Designing a minibinder against phosphinothricin N-acetyltransferase

Target, bacterial phosphinothricin N-acetyltransferase: MHLRDAVAADAQSVADIYNHYILGTTITFEELAVTHADMAGRIAGLQAAGLPWLVAEHDGVVVGYAYATKWRVRPAYRFSVESTVYLAPEFAGQGVGTALYSSLLQRLIDDGYHLVIGGIALPNPGSVALHEKLGFEKVGEFKQVGFKLDRWIDVGYWQKTLASLPA

Starting binder: GRIAVRLYRNDDGNPVAVFVLLDEDNNVLYIIYVEYDEKTGDILVIIDKQAYYEDDGYPYIAERREFIFRRRR

Here is the predicted structure of the unmutated complex.
């Protein structure tokens, strides 16, 4: 397994992974499949804004991805990011998520971020276990904040402090 | 602002250019996707204006315009 920065050419592979979750699960709140053009734009836009997007490859095939976005636009939030990790379903439970998320967290440390926040649509024991294994703490939960597939969905939030910034 | 450009061939083998226009604070303002269909000569252009929700800053596509420029036969 090899971890690297995403490139725009990864767009179809990343879209294929994400569309599995869009169309069949409550894990993401998007409801319309993402085209390769849309995903190419998302990858290019995030990286151009200076934020990391990583992919995991297994035998030349992209099997997972992770990225960070700004938590909020007001300047006081500039050291806080929200993280996202998705895996091809057949690669769940094989350590890929831990490797991707660990690599993302190290990149965020190196880039000077202070806090990482992960939102998890519940129930999702795999994602909860992954976050807590990596040292995230649960800080809150919004009950019935989402509605998808005719179900009301709770969202929990976990956070991890990466490092104190030196003066 | 500034412009970042990504060039590649997609899975159909077609050349693609993605242009990302940013403001001085590195917020994405526009994403422009251009694909040349080598089999037909058609050009697909998708222009997405990106905005941010005031209260949480989450990005969204405020406006999308799509154009297909077809080669005359």
């Amino acid at each position: 397994m090899h971890l690297r920065d995403a490139v725009a050419a990864d767009a179809q592979s990343v879209a294929d992974i994400y569309n599995h979750y869009i169309l069949g699960t409550t894990i993401t709140f998007e409801e319309l499949a993402v085209t390769h053009a849309d995903m190419a734009g998302r990858i290019a836009g995030l990286q151009a804004a200076g934020l990391p997007w990583l992919v995991a490859e297994h035998d030349g095939v992209v099997v997972g991805y992770a990225y960070a976005t700004k938590w909020r636009v007001r300047p006081a939030y500039r050291f806080s990011v929200e993280s996202t990790v998705y895996l091809a379903p057949e690669f769940a439970g094989q350590g890929v998520g831990t490797a991707l998320y660990s690599s993302l967290l190290q990149r965020l440390i190196d880039d000077g971020y202070h806090l990482v926040i992960g939102g998890i649509a519940l129930p999702n024991p795999g994602s909860v276990a992954l976050h807590e294994k990596l040292g995230f703490e649960k800080v809150g939960e919004f009950k019935q904040v989402g509605f998808k597939l005719d179900r009301w969905i709770d969202v929990g939030y976990w956070q991890k402090t990466l490092a104190s910034l030196p003066a | 602002g500034r412009i970042a450009v990504r060039l590649y061939r997609n899975d159909d083998g077609n050349p693609v250019a993605v242009f990302v226009l940013l403001d001085e604070d590195n917020n994405v303002l526009y994403i422009i996707y251009v694909e040349y269909d080598e089999k037909t000569g058609d050009i697909l252009v998708i222009i997405d204006k990106q905005a941010y929700y005031e209260d949480d800053g989450y990005p969204y596509i405020a406006e999308r315009r799509e154009f297909i420029f077809r080669r005359r036969r």

All structures and binding outcomes here are computed predictions, not measurements.

Round 1. In a word, the prediction for Val18Ile + Asp56Tyr is better. On the binder's second strand, Val18 only grazes target Ala40, Gly41 and Ala44, whereas Ile18 rests against both alanines, its extra carbon plausibly filling space above these small helix residues. Loop residue 56 stays in light contact with the target. Binder Asp55 gains a salt bridge to target Arg74, and binder Tyr58 meets target Thr69. Neither substitution is isolated, and both enter the reference, the best design so far.

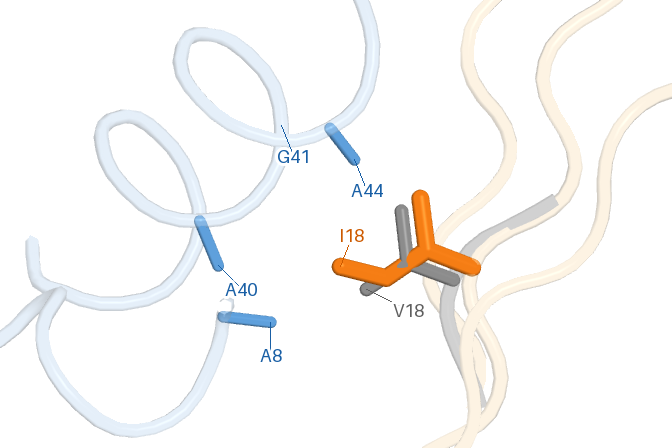
Val18Ile near target Ala8, Ala40, Gly41 and Ala44, with the old side chain gray, the new one orange and target residues blue. Dashes in these pictures mark polar contacts in a single prediction; the discussion ignores those that don't recur across predictions.

Round 2. I read Tyr8Ser + Tyr33Phe as a loss for predicted binding. On the first strand, Tyr8 covers target Ala8, Ala9 and Ala40, while the small serine just brushes the first two. On the third strand, Phe33 lies against target Ala37 and Gly41 but lacks the tyrosine's hydrogen bond to target His36, which binder Asp11 now engages. Reduced nonpolar cover is a plausible cause, though either substitution could contribute. The reference stands.

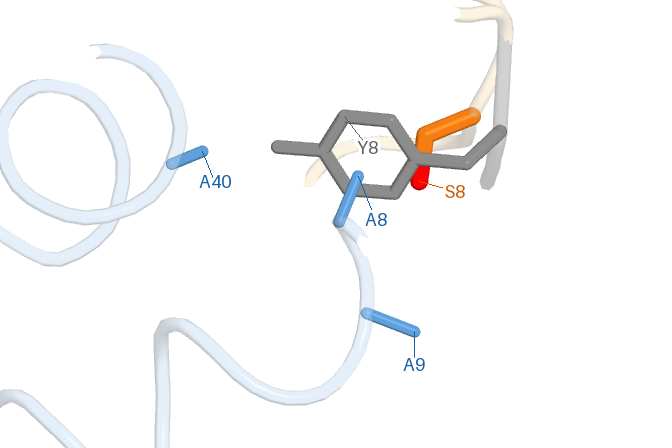
Tyr8Ser with target Ala8, Ala9 and Ala40.

Round 3. After Arg6Gln, the binder is predicted to bind much as before. Arg6, on the first strand, skims target Ala44, Gln47 and Ala48. The glutamine sits against target Ala8 and hydrogen bonds to its backbone and to target Gln47. Binder Ile18 loses contact with target Ala44, which may offset these gains. Arg6 stays.

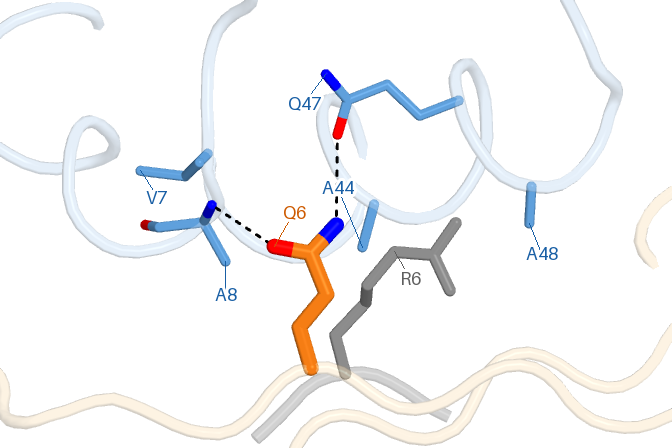
Arg6Gln with target Val7, Ala8, Ala44, Gln47 and Ala48.

Round 4. Evaluated Arg2His + Arg6His: predicted binding is weaker than the reference's. Arg2, also on the first strand, hydrogen bonds to the backbone of target Ala48, near the end of a helix, where exposed carbonyls welcome a positive donor. The shorter histidine loses that bond, while His6 settles against target Ala44. The missing bond may explain the drop, but the pair leaves this unproven. Neither is kept.

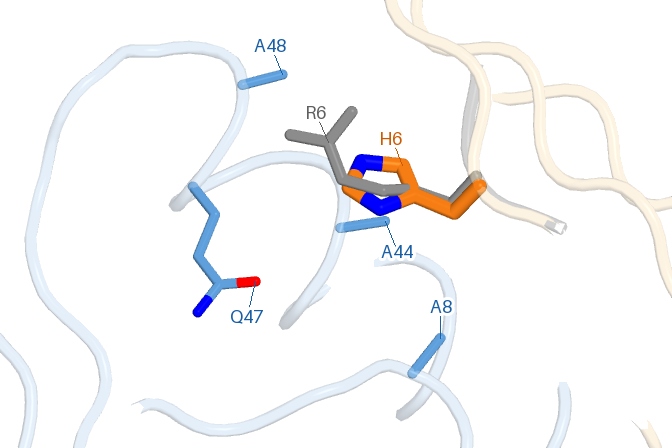
Arg6His with target Ala8, Ala44, Gln47 and Ala48.

Round 5. Summed up in a word, Arg9Glu is neutral in the prediction. Arg9, on the first strand, has only a glancing contact with target Ala9, and the glutamate has no consistent partner. Tolerance of a charge reversal suggests that this side chain contributes little to the interface. The reference is unchanged.

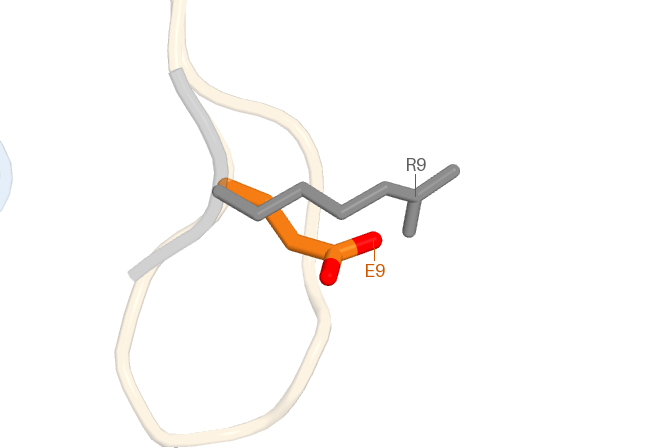
Arg9Glu, with no target residue close enough to draw.

Round 6. As I see it, Val20Gln is a large loss for predicted binding. Val20, on the second strand, fits against target Ala44, Gly45 and Ala48. The variant cannot be placed reliably on the target, so its contacts are unknown. A longer, polar side chain probably suits this close, nonpolar patch poorly, and valine's preference for strands may also matter. Val20 stays.

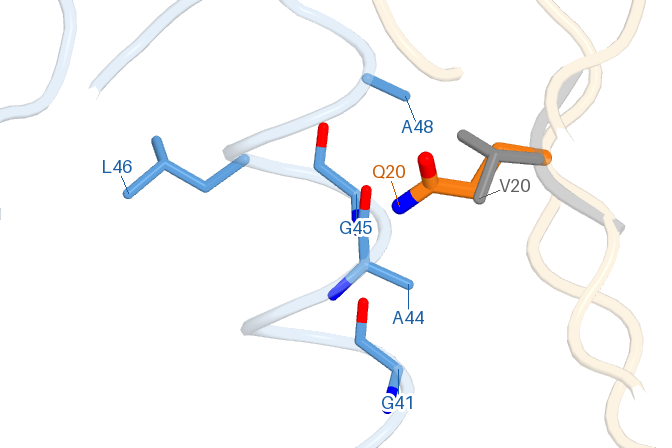
Val20Gln laid onto the earlier design's pose, with target Gly41, Ala44, Gly45, Leu46 and Ala48.

Round 7. After Arg2Val + Tyr33Pro, the binder is expected to bind far more loosely. No dependable arrangement of the complex emerges. Valine cannot supply Arg2's side-chain bond to the target Ala48 backbone, and proline replaces a ring that contacts target His36 and Ala37. Proline also lacks the backbone NH used in strand pairing, so it may disturb the binder's sheet. The effects cannot be separated, and both substitutions are dropped.

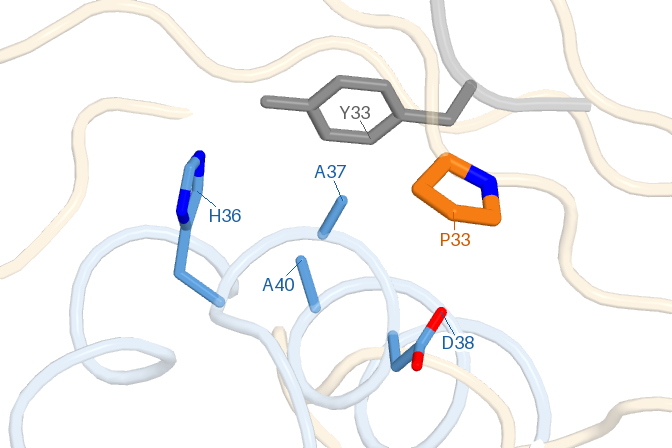
Tyr33Pro laid onto the earlier design's pose, with target His36, Ala37, Asp38 and Ala40.

Round 8. Evaluated Asn10Ser: this binder is predicted to bind about as strongly as the reference. Both small polar residues, on the first strand, merely brush target His36, so the interface hardly changes. Asn10 is retained.

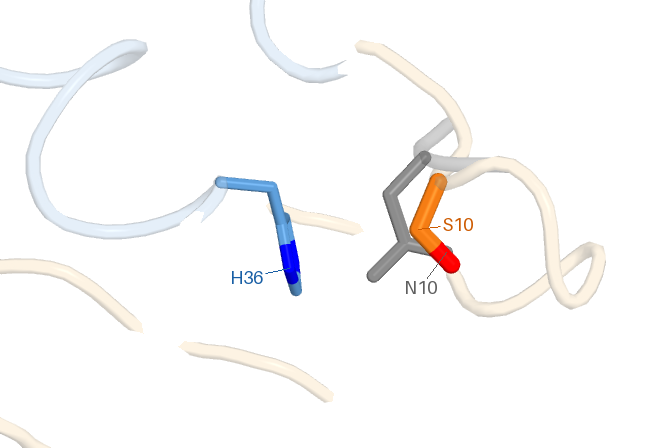
Asn10Ser with target His36.

Round 9. My short verdict on the prediction for Leu22Ala + Glu54Asp is much worse. Leu22, on the second strand, covers target Ala48 and Ala49, and alanine is too short to keep hold of either. In the loop, Glu54 has no lasting target contact and Asp54 only grazes target Val73. Lost hydrophobic contact at position 22 is the likelier cause, although it is not tested alone. The reference stands.

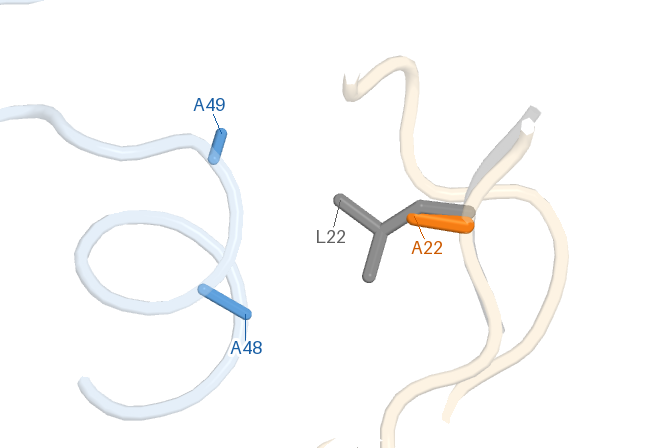
Leu22Ala with target Ala48 and Ala49.

Round 10. The way I see it, Leu44Lys is a predicted gain for binding. Binder position 44, on the fourth strand, makes no sustained target contact with either side chain. Elsewhere, binder Arg6 settles against target Ala44, binder Asp11 trades target Gln12 for a hydrogen bond with target His36, and binder Tyr33 lets go of target His36 and Ala37. The effect appears indirect, and these shifts do not clearly explain it. Lys44 joins the reference.

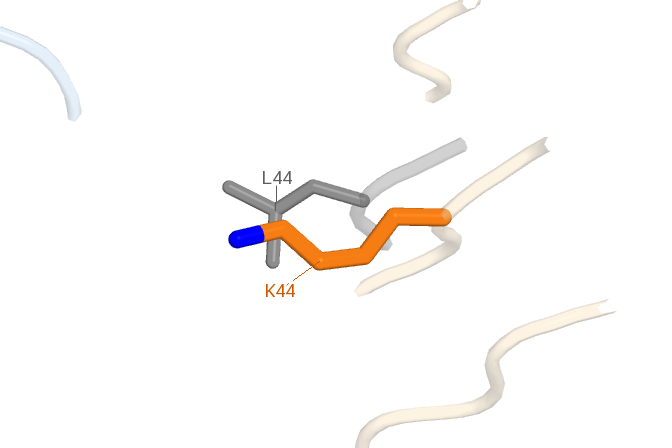
Leu44Lys, with no target residue near enough to show.

Round 11. After Asp55Phe + Arg64His, the binder likely binds more loosely, according to the prediction. Loop residue Asp55 lies against target Arg72 and Arg74, forms a salt bridge with the latter, and hydrogen bonds to the backbone of target Val73 and Arg74. Phenylalanine keeps only a faint touch on Arg74. On the fifth strand, His64 loses the arginine's salt bridge to target Asp38, and binder Tyr58 also releases target Arg42 and Thr69. Removing complementary charges plausibly hurts, though each site's share is unknown. Neither substitution is kept.

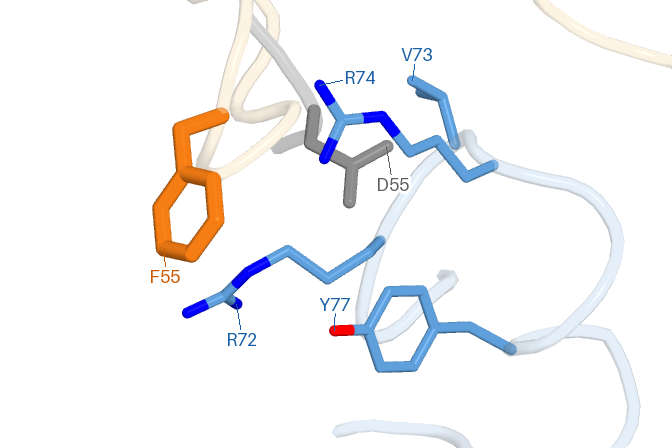
Asp55Phe with target Arg72, Val73, Arg74 and Tyr77.

Round 12. Evaluated Arg6Gln + Tyr56Gln: the computed binding is stronger than the reference's. Arg6 rests only on target Ala44. Gln6 keeps that contact, adds target Ala8, and hydrogen bonds to the Ala8 backbone and target Gln47, as suits an amide that can both donate and accept. Gln56 gives up the tyrosine's contact with target Arg72 for light touches along target Trp71 to Val73, and binder Asp55 and Tyr58 shed some contacts. Arg6Gln alone is neutral in round 3, so the gain may depend on Gln56, on the Lys44 background, or on the combination. Both glutamines enter the reference.

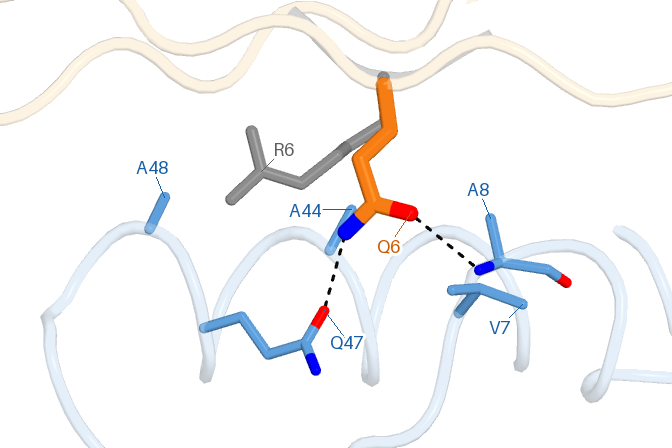
Arg6Gln with target Val7, Ala8, Ala44, Gln47 and Ala48.

Round 13. Put briefly, Gln6Arg + Gln56Ser is far worse in the prediction. Arg6 again contacts only target Ala44, forfeiting the glutamine's hydrogen bonds. The backbone of Ser56 bonds to target Arg72, but neighboring binder Gly57 loses its backbone pairing with target Trp71. Since earlier references carry Arg6, the large drop may also reflect a poorer loop conformation. Both glutamines stay.

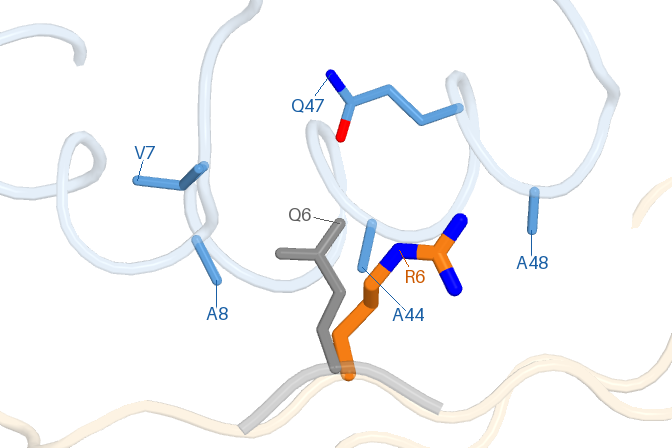
Gln6Arg with target Val7, Ala8, Ala44, Gln47 and Ala48.

Round 14. To my eye, Asp25Ala is a non-event for predicted binding. This loop residue hydrogen bonds to target Lys70 through its backbone, which alanine does equally well, so the carboxylate seems dispensable. The reference keeps Asp25.

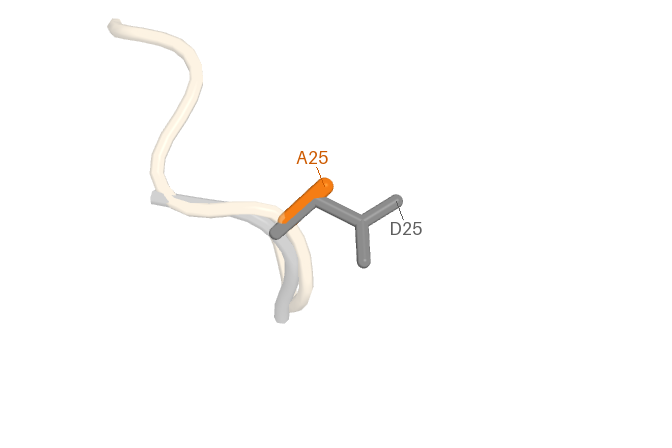
Asp25Ala, with no target residue within drawing range.

Round 15. After Ile18Trp + Arg64Tyr, predicted binding is much looser, and the model finds no trustworthy placement for the binder. Tryptophan may be too bulky for the space that Ile18 occupies over target Ala40 and Ala44, and tyrosine cannot reproduce Arg64's salt bridge to target Asp38. Either could be responsible, and neither is carried forward.

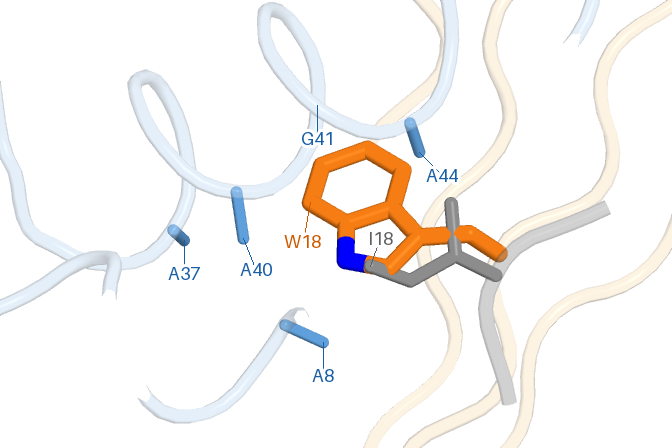
Ile18Trp laid onto the earlier design's pose, with target Ala8, Ala37, Ala40, Gly41 and Ala44.

Round 16. Evaluated Val20His + Tyr33Phe: this binder is predicted to bind far more weakly than the reference. His20 hydrogen bonds to the backbone of target Gly41 and Gly45 but loses the valine's contact with target Ala48. Binder Gln6, Ile18 and Ile31 lose links to target Gln47, Ala44 and Gly41, respectively. Phe33 meets target Gly41 just as Tyr33 does. Together with round 6, this suggests that a larger, polar residue at position 20 unsettles the fit, although Phe33 may contribute. The reference stands.

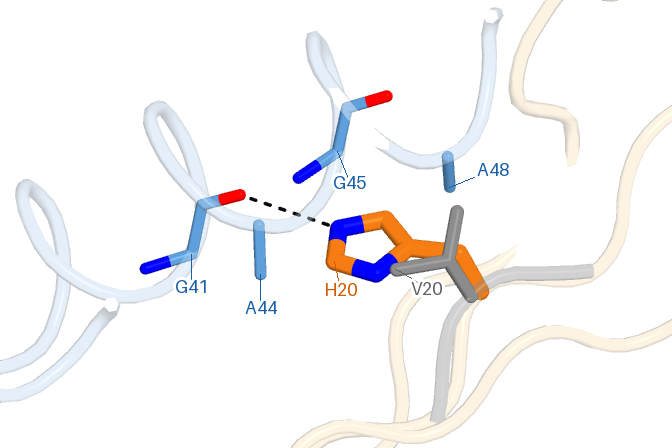
Val20His with target Gly41, Ala44, Gly45 and Ala48.

Round 17. In a word, Glu54Gln is predicted to be neutral. In the current reference, loop residue Glu54 forms a salt bridge with target Arg74, whereas the uncharged glutamine only skims target Arg72. Binder Asp55 regains its contact with Arg74 and its hydrogen bonds to the target Val73 and Arg74 backbone, which may compensate. Glu54 stays.

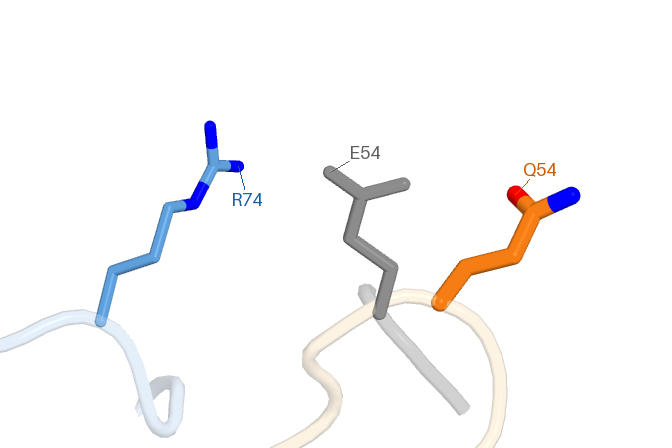
Glu54Gln with target Arg74.

The best design is the reference from round 12, which differs from the start by Arg6Gln + Val18Ile + Leu44Lys + Asp56Gln. Its predicted binding is far better than the starting binder's, and its interface is modelled with confidence.

Final binder: GRIAVQLYRNDDGNPVAIFVLLDEDNNVLYIIYVEYDEKTGDIKVIIDKQAYYEDQGYPYIAERREFIFRRRR

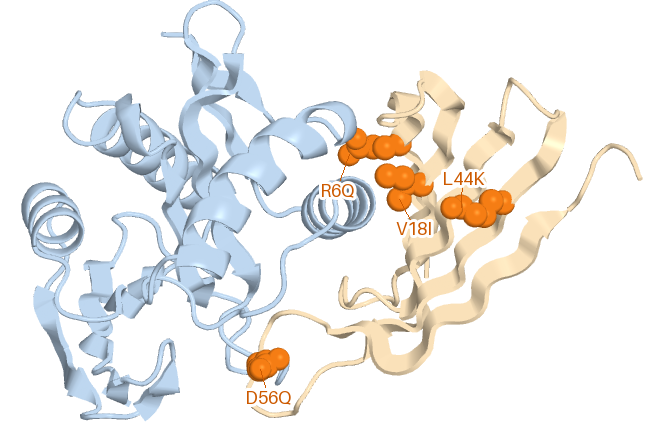
The final complex, with the target pale blue, the binder pale orange and side chains that differ from the start as orange spheres.

The predictions favor a binder sheet that lies closely over the target's small helix residues: Ala8, Ala9, Ala40, Gly41, Ala44, Gly45, Ala48 and Ala49. Fitted hydrophobic side chains carry this contact, with compact valine at binder position 20, isoleucine at 18, leucine at 22 and an aromatic ring at 8, while binder Ile31 and Tyr33 cover target Gly41.

Around that core, the favored design places polar partners: binder Arg2 at the target Ala48 backbone, binder Gln6 between target Ala8 and Gln47, and binder Arg64 opposite target Asp38. A binder loop carrying Asp55, Gln56 and Gly57 follows target Trp71 to Arg74, largely through backbone bonds. Binder Lys44 is favored without touching the target, and binder positions 9, 10, 25 and 54 tolerate the single substitutions tried.

The predictions argue most directly against a larger, polar residue at binder position 20. On the evidence of paired substitutions, they also disfavor shrinking positions 8 or 22, tryptophan at 18, proline at 33, serine at 56, and removing the charges at 2, 55 or 64. Extra hydrogen bonds appear to help little when they cost the close nonpolar fit.